The target was bacterial D-aminoacyl-tRNA deacylase.

Target sequence: MKIVVQRSLQSSVTVNNEVVGTIPKGMVLLVCMEKSDTDQSVQKAAEKILNLRIFSDSEGRMNENISKSGGEILAVSQFTLSWPGKKGNRPSFDNSMEPELANNFFEKFCNLLERSIVVKKGIFGENMQVTIGNDGPVTFFLEF

Starting nanobody binder, numbered sequentially along the chain: EVQLVESGGGLVQAGGSLRLSCVASGISISDDLLAWYRQPPGNERDWVATITVGRTRYADSVKGRFTVSRDNAKNTLYLQMNSLEPEDTATYYCWDFDDSIWGQGTLVTVSS

None of these binders was made or tested, and all structures and binding effects are computed predictions.

## Round 1: D98T

The D98T substitution was predicted to reduce affinity for the target sharply. In the starting design, D98 in the binder's CDR3 formed a hydrogen bond with target N65 and a salt bridge with target K68. Threonine is uncharged and branches close to the backbone, so it probably could not replace that pairing. The variant had no reliable binding pose, and the starting design remained the current lead.

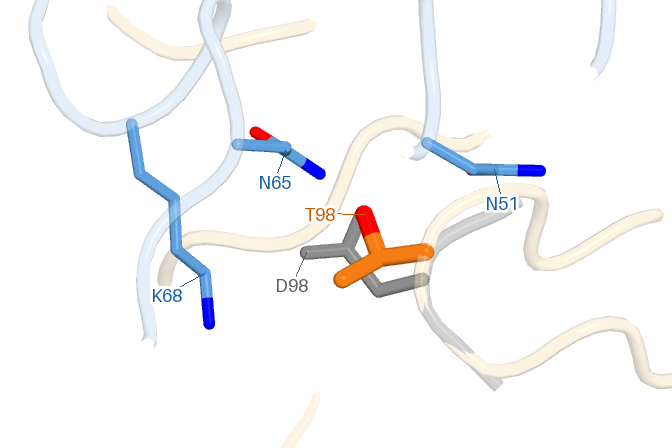
D98T laid onto the earlier design's pose, with the old side chain in gray, the new one in orange and target N51, N65 and K68 in blue. Here and below, any dashes link polar atoms that lie close in one sampled model; a bond that most other predictions lack is treated as absent in the text.

## Round 2: T52Y

Put simply, T52Y was predicted to make the binder stick much less tightly. T52 in CDR2 had rested against target S67 and S116, two small helical residues. A tyrosine ring may have been too bulky for that space, although no dependable pose emerged to confirm a clash. The edit was dropped.

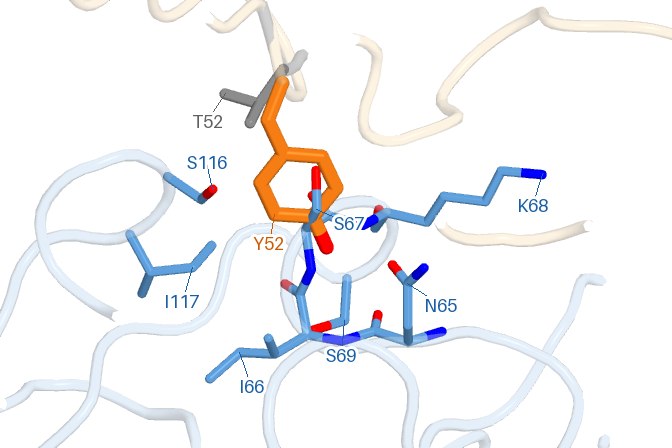
T52Y laid onto the earlier design's pose, near target S67, S116 and their neighbors.

## Round 3: D31S/D32E

With D31S/D32E, the binder's engagement with the target was expected to be severely impaired. In CDR1, D31 had only grazed target K68, while D32 formed a salt bridge with it. The pair removed one negative charge near that lysine and lengthened the side chain carrying the other. The variant could not be placed with confidence, and neither edit could be blamed individually. Both were discarded.

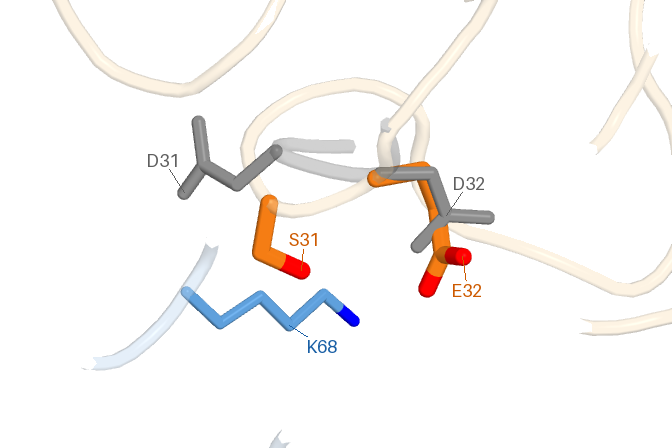
D31S/D32E laid onto the earlier design's pose, beside target K68.

## Round 4: D32E/D98A

The binder with D32E/D98A was predicted to underperform the current lead by a wide margin. These edits altered both of the binder's salt-bridge partners for target K68, and no trustworthy pose remained. Glutamate kept the charge at position 32, whereas alanine could offer neither a charge to K68 nor a side-chain hydrogen bond to target N65. Given round 1, D98A was the likelier cause. The lead was unchanged.

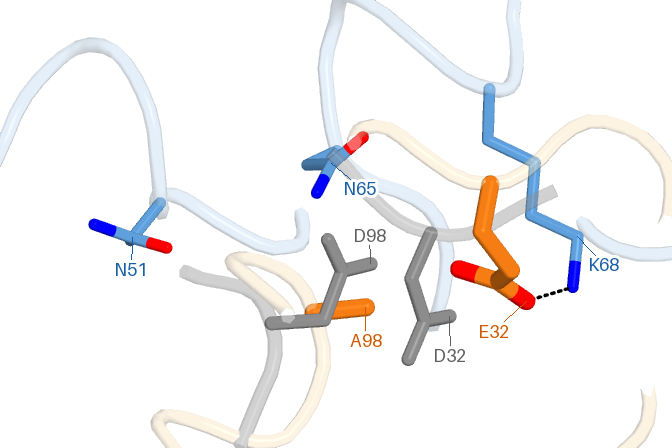
D32E/D98A with target N51, N65 and K68.

## Round 5: S30Q/T50Q

Versus the current lead, S30Q/T50Q bound far worse in the prediction. S30 in CDR1 had been at the fringe of the interface, just brushing target K68, while T50 in CDR2 sat against target R115 and S116. The longer glutamine may not have fitted where the compact threonine had, but the pose was uncertain and the two effects could not be separated. Neither edit was kept.

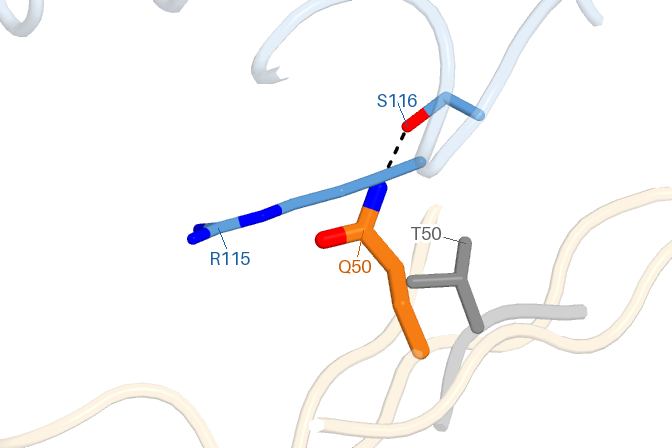
T50Q with target R115 and S116.

## Round 6: F97Y/D98T

The F97Y/D98T variant was predicted to bind much less strongly than the current lead. F97 in CDR3 had lain against target L50 and N51, with its backbone hydrogen-bonded to N51. Tyrosine added a hydroxyl to that ring, while threonine again removed the acid serving target N65 and K68. No credible pose was found. Since D98T alone had been similarly damaging, the round said little about tyrosine, and the pair was set aside.

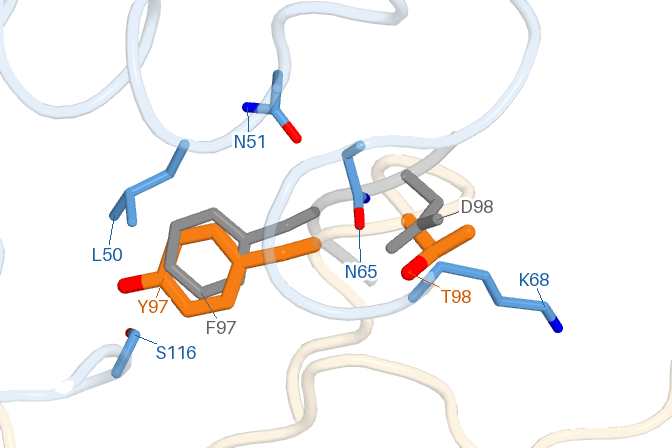
F97Y/D98T with target L50, N51, N65, K68 and S116.

## Round 7: L33D

The L33D substitution caused a large drop in predicted affinity. L33 in CDR1 had packed against target S67 and S116. Aspartate took away that nonpolar surface and probably put a charge where it would be costly to shield from water. The variant had no well-defined pose, so leucine stayed.

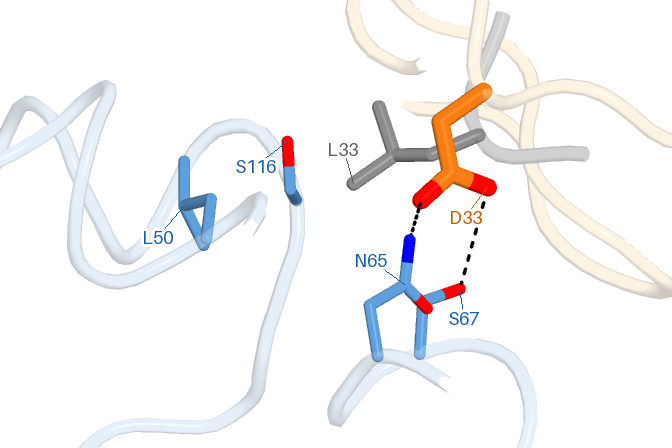
L33D with target L50, N65, S67 and S116.

## Round 8: G54Y

In short, G54Y was predicted to make the binder stick much more tightly. G54 in CDR2 had no side chain and no persistent contact with the target. Tyrosine reached target S69 and G70, where a helix gives way to a loop. Such small residues leave the backbone accessible to a flat ring, and the added packing plausibly explained the gain. The G54Y variant became the current lead.

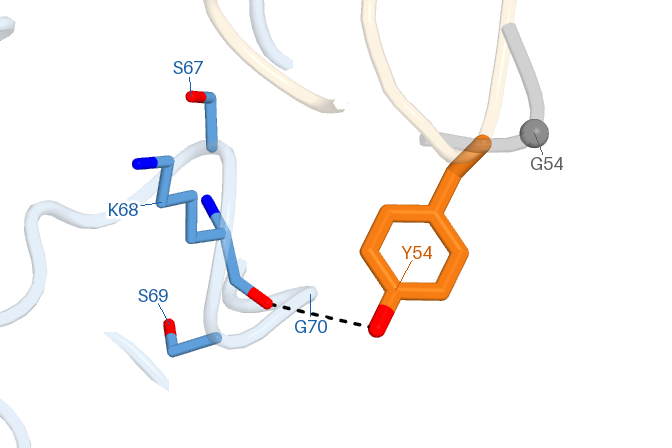
G54Y with target S67, K68, S69 and G70.

## Round 9: Y54D/R55A

Taking on Y54D/R55A was expected to impair engagement with the target severely. Binder Y54 had covered target S69 and G70, but aspartate only skimmed G70. R55 in CDR2 had hydrogen-bonded to the backbone of target I117 and packed against V118, and alanine held neither contact. Binder T52 also lost target S67, although binder R57 picked up target S116. Shortening two neighboring side chains probably stripped too much from this edge of the interface, and the lead stood.

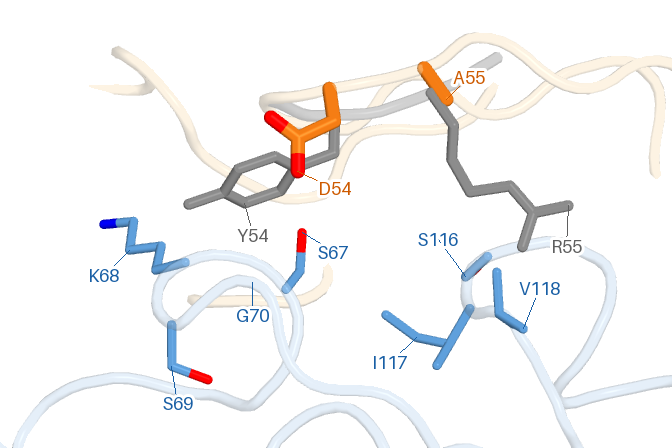
Y54D/R55A with target S67 to G70 and S116 to V118.

## Round 10: S30T

The binder with S30T roughly matched the current lead in predicted binding. Binder S30 had no consistent target contact in this lead, and threonine only brushed target K68. Binder T52 also gained contact with target S116. An extra methyl group at the rim apparently mattered little, and the edit was not carried forward.

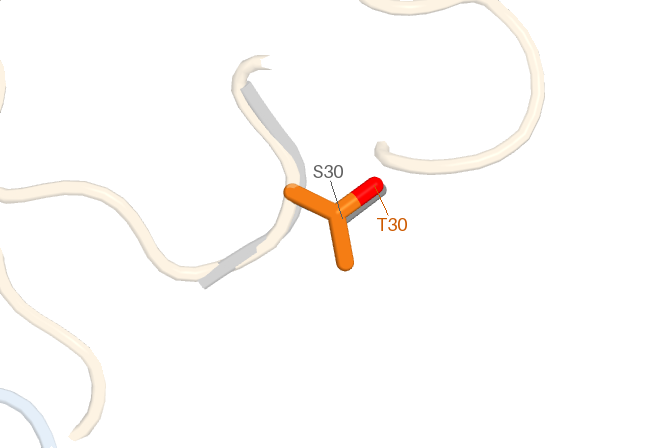
S30T, with no target residue close enough to be drawn.

## Round 11: T50I/Y54F

Compared with the current lead, T50I/Y54F was predicted to bind far worse. In the lead, binder T50 hydrogen-bonded to the backbone of target R115 and packed against R115 and S116, whereas isoleucine kept only the R115 packing. Phenylalanine at position 54 still met target G70 but lost S69, and binder R55 shifted from target V118 to S116. Each edit removed a hydroxyl, and this round alone could not show which mattered. Both were rejected.

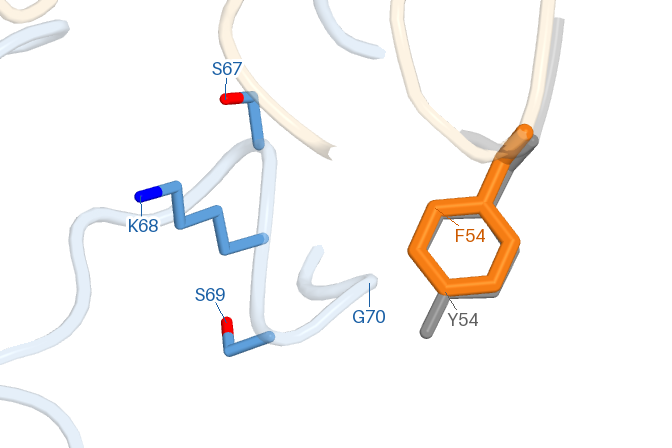
Y54F with target S67, K68, S69 and G70.

## Round 12: S30T/D98V

The S30T/D98V variant appeared in the prediction to bind much less strongly than the current lead. It had no reliable pose. Because the peripheral S30T had been about neutral alone, the loss pointed to D98V. Like threonine and alanine, valine lacked the carboxylate that had linked binder position 98 to target N65 and K68. The lead stayed as it was.

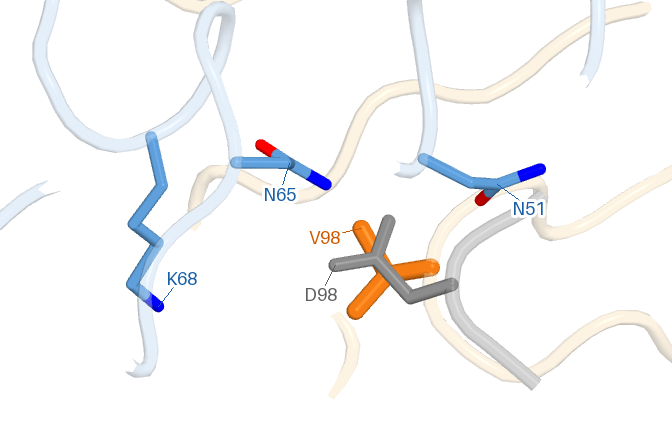
D98V with target N51, N65 and K68.

## Round 13: T50I

The T50I substitution was predicted to reduce affinity greatly. Isoleucine again touched target R115 but lost threonine's hydrogen bond to its backbone and the packing on S116. Nearby contacts rearranged: binder L33 lost target S116, T52 traded target S67 for S116, Y54 lost target S69, and R55 gained packing on target S116 and I117.

Position 50 seemed to need both a small size and a hydroxyl, which also fitted the earlier glutamine result. T50I was sufficient to explain round 11, leaving the effect of Y54F unresolved. Threonine was retained.

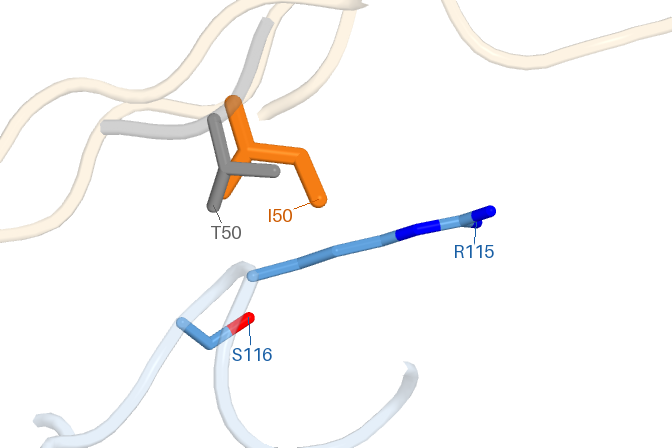
T50I with target R115 and S116.

## Round 14: F97L/D98E

Put simply, F97L/D98E was predicted to make the binder stick more tightly. In the current lead, binder F97 made only glancing contact with target L50 and N51. Leucine packed against both, reached target E47 on the same helix, and formed a backbone hydrogen bond to N51. Binder E98 preserved the hydrogen bond to target N65 and the salt bridge with K68, while binder Y54 gained packing on target S67 and K68.

Leucine may have fitted the helix better than a rigid ring, and glutamate kept the charge that the other replacements at 98 had lacked. Neither edit was tried alone, so the credit belonged to the pair. Both joined G54Y in the new lead.

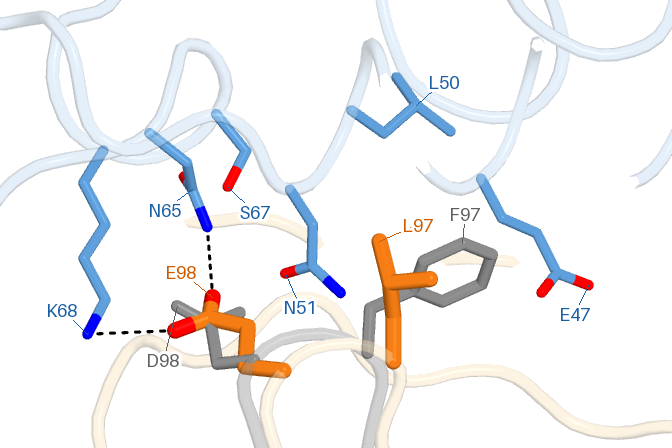
F97L/D98E with target E47, L50, N51, N65, S67 and K68.

## Round 15: T50Q/R55D

With T50Q/R55D, engagement with the target was expected to be badly impaired. Binder T50 and R55 had hydrogen-bonded to the backbone of target R115 and I117, respectively, and between them packed along target R115 to V118. Glutamine may have crowded position 50, while aspartate reversed the charge at 55 and gave up arginine's reach and hydrogen-bond donors. No convincing pose was obtained. Either edit could have been responsible, and neither was kept.

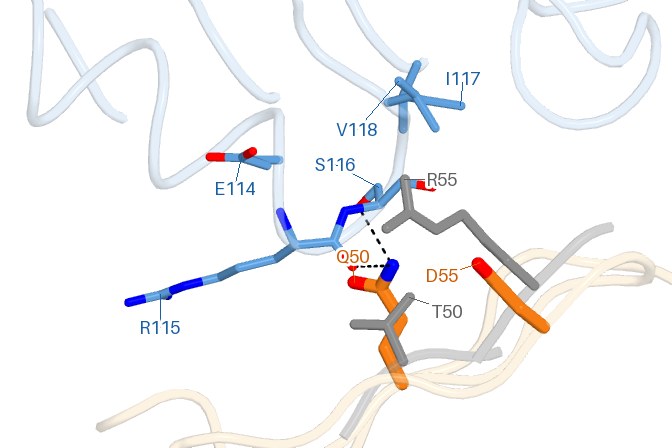
T50Q/R55D with target E114 to V118.

## Round 16: L33S

The binder with L33S was predicted to underperform the current lead. Serine replaced leucine's packing against target S67 and S116 with a hydrogen bond to S67, and binder T52 gained contact with target S116. The new bond apparently did not repay the lost nonpolar bulk. This agreed with L33D, though the uncharged serine cost less, and leucine was retained.

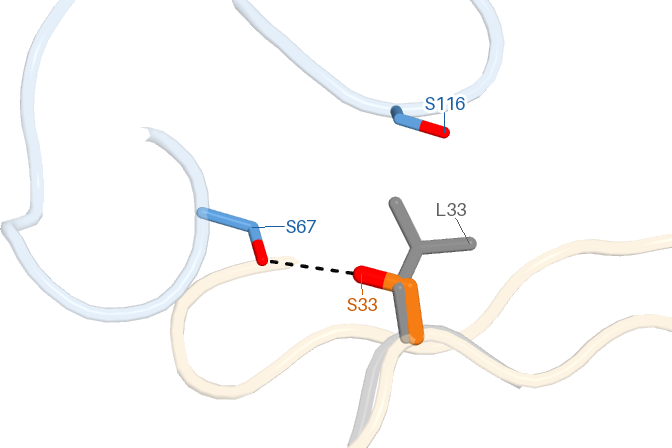
L33S with target S67 and S116.

## Round 17: D32E/R57N

Versus the current lead, D32E/R57N was predicted to bind about equally well. Binder E32 kept the salt bridge with target K68. In CDR2, N57 kept arginine's hydrogen bond to the backbone of target E114 but lost the E114 salt bridge and the packing on R115.

Elsewhere, binder R55 gained a hydrogen bond to the target E114 backbone and packing on S116, and binder S100 hydrogen-bonded to target E47. Binder T50 lost its packing on target R115, L97 lost target E47, and E98 lost its bond to target N65. These changes may have roughly canceled, and the lead was unchanged. The tolerance of D32E here suggested that its partner edits had driven the losses in rounds 3 and 4.

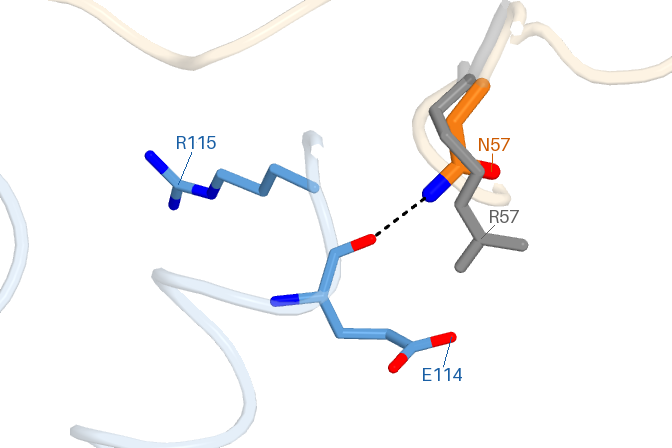
R57N with target E114 and R115.

## Round 18: V53T/L97H

The V53T/L97H variant was predicted to bind much less strongly than the current lead. V53 in CDR2 had only grazed target S67, threonine made no lasting contact, and neighboring T52 lost S67 too. Binder H97 still packed against target E47 and L50, but a side-chain hydrogen bond to N51 replaced leucine's packing and backbone bond there. A polar ring may have suited this helix poorly, although these modest changes did not fully explain so large a loss. Neither edit was isolated or kept.

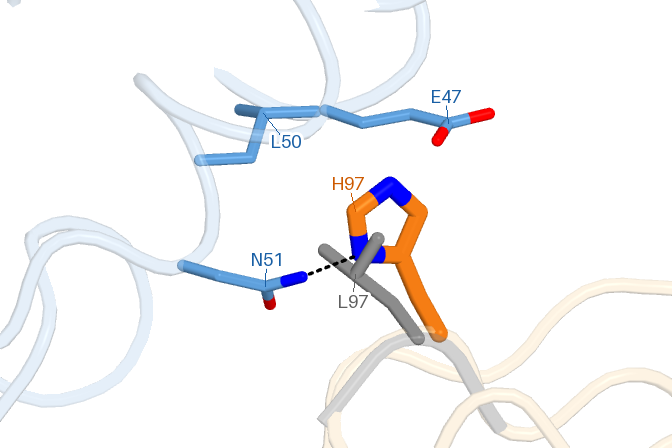
L97H with target E47, L50 and N51.

## The best design

The best design carried G54Y/F97L/D98E. It was predicted to bind far better than the starting nanobody, with a confidently modeled interface.

Final sequence: EVQLVESGGGLVQAGGSLRLSCVASGISISDDLLAWYRQPPGNERDWVATITVYRTRYADSVKGRFTVSRDNAKNTLYLQMNSLEPEDTATYYCWDLEDSIWGQGTLVTVSS

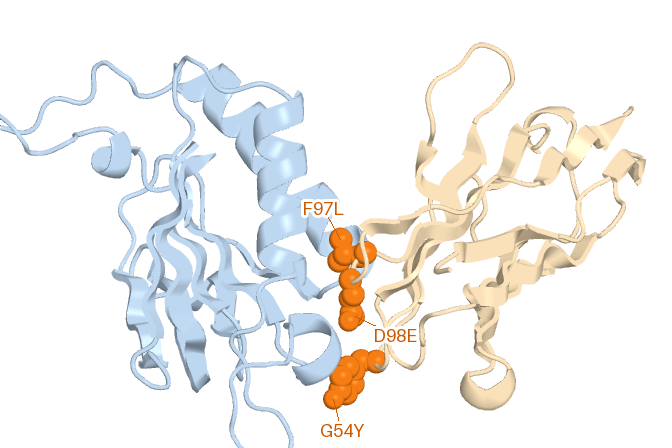
The final complex, with the target in pale blue, the binder in pale orange and side chains that differ from the start as orange spheres.

## What the target wants from a binder

Around target K68, the predictions favored acidic side chains at binder positions 32 and 98, the latter also reaching target N65. Aspartate and glutamate both served, while every variant with an uncharged residue at 98 fared far worse. Tyrosine at binder position 54 gave the clearest gain and ultimately covered target S67 to G70, with a hydrogen bond to the K68 backbone. Leucine at binder position 97, alongside E98, suited target E47, L50 and N51.

Along target E114 to V118, the predictions favored hydrogen bonds to the backbone, supplied by a compact threonine at binder position 50 and arginines at 55 and 57. Asparagine at 57 was tolerated together with D32E. Against target S67 and S116, they favored a nonpolar leucine at binder position 33 and a small residue at 52. The binder's W47 and W95 also packed against target R115 and E47, respectively, but were never varied.

The changes to avoid, by these predictions, were removing the acid at binder position 98, enlarging 50 or 52, making 33 polar or charged, and shortening 54 and 55 together.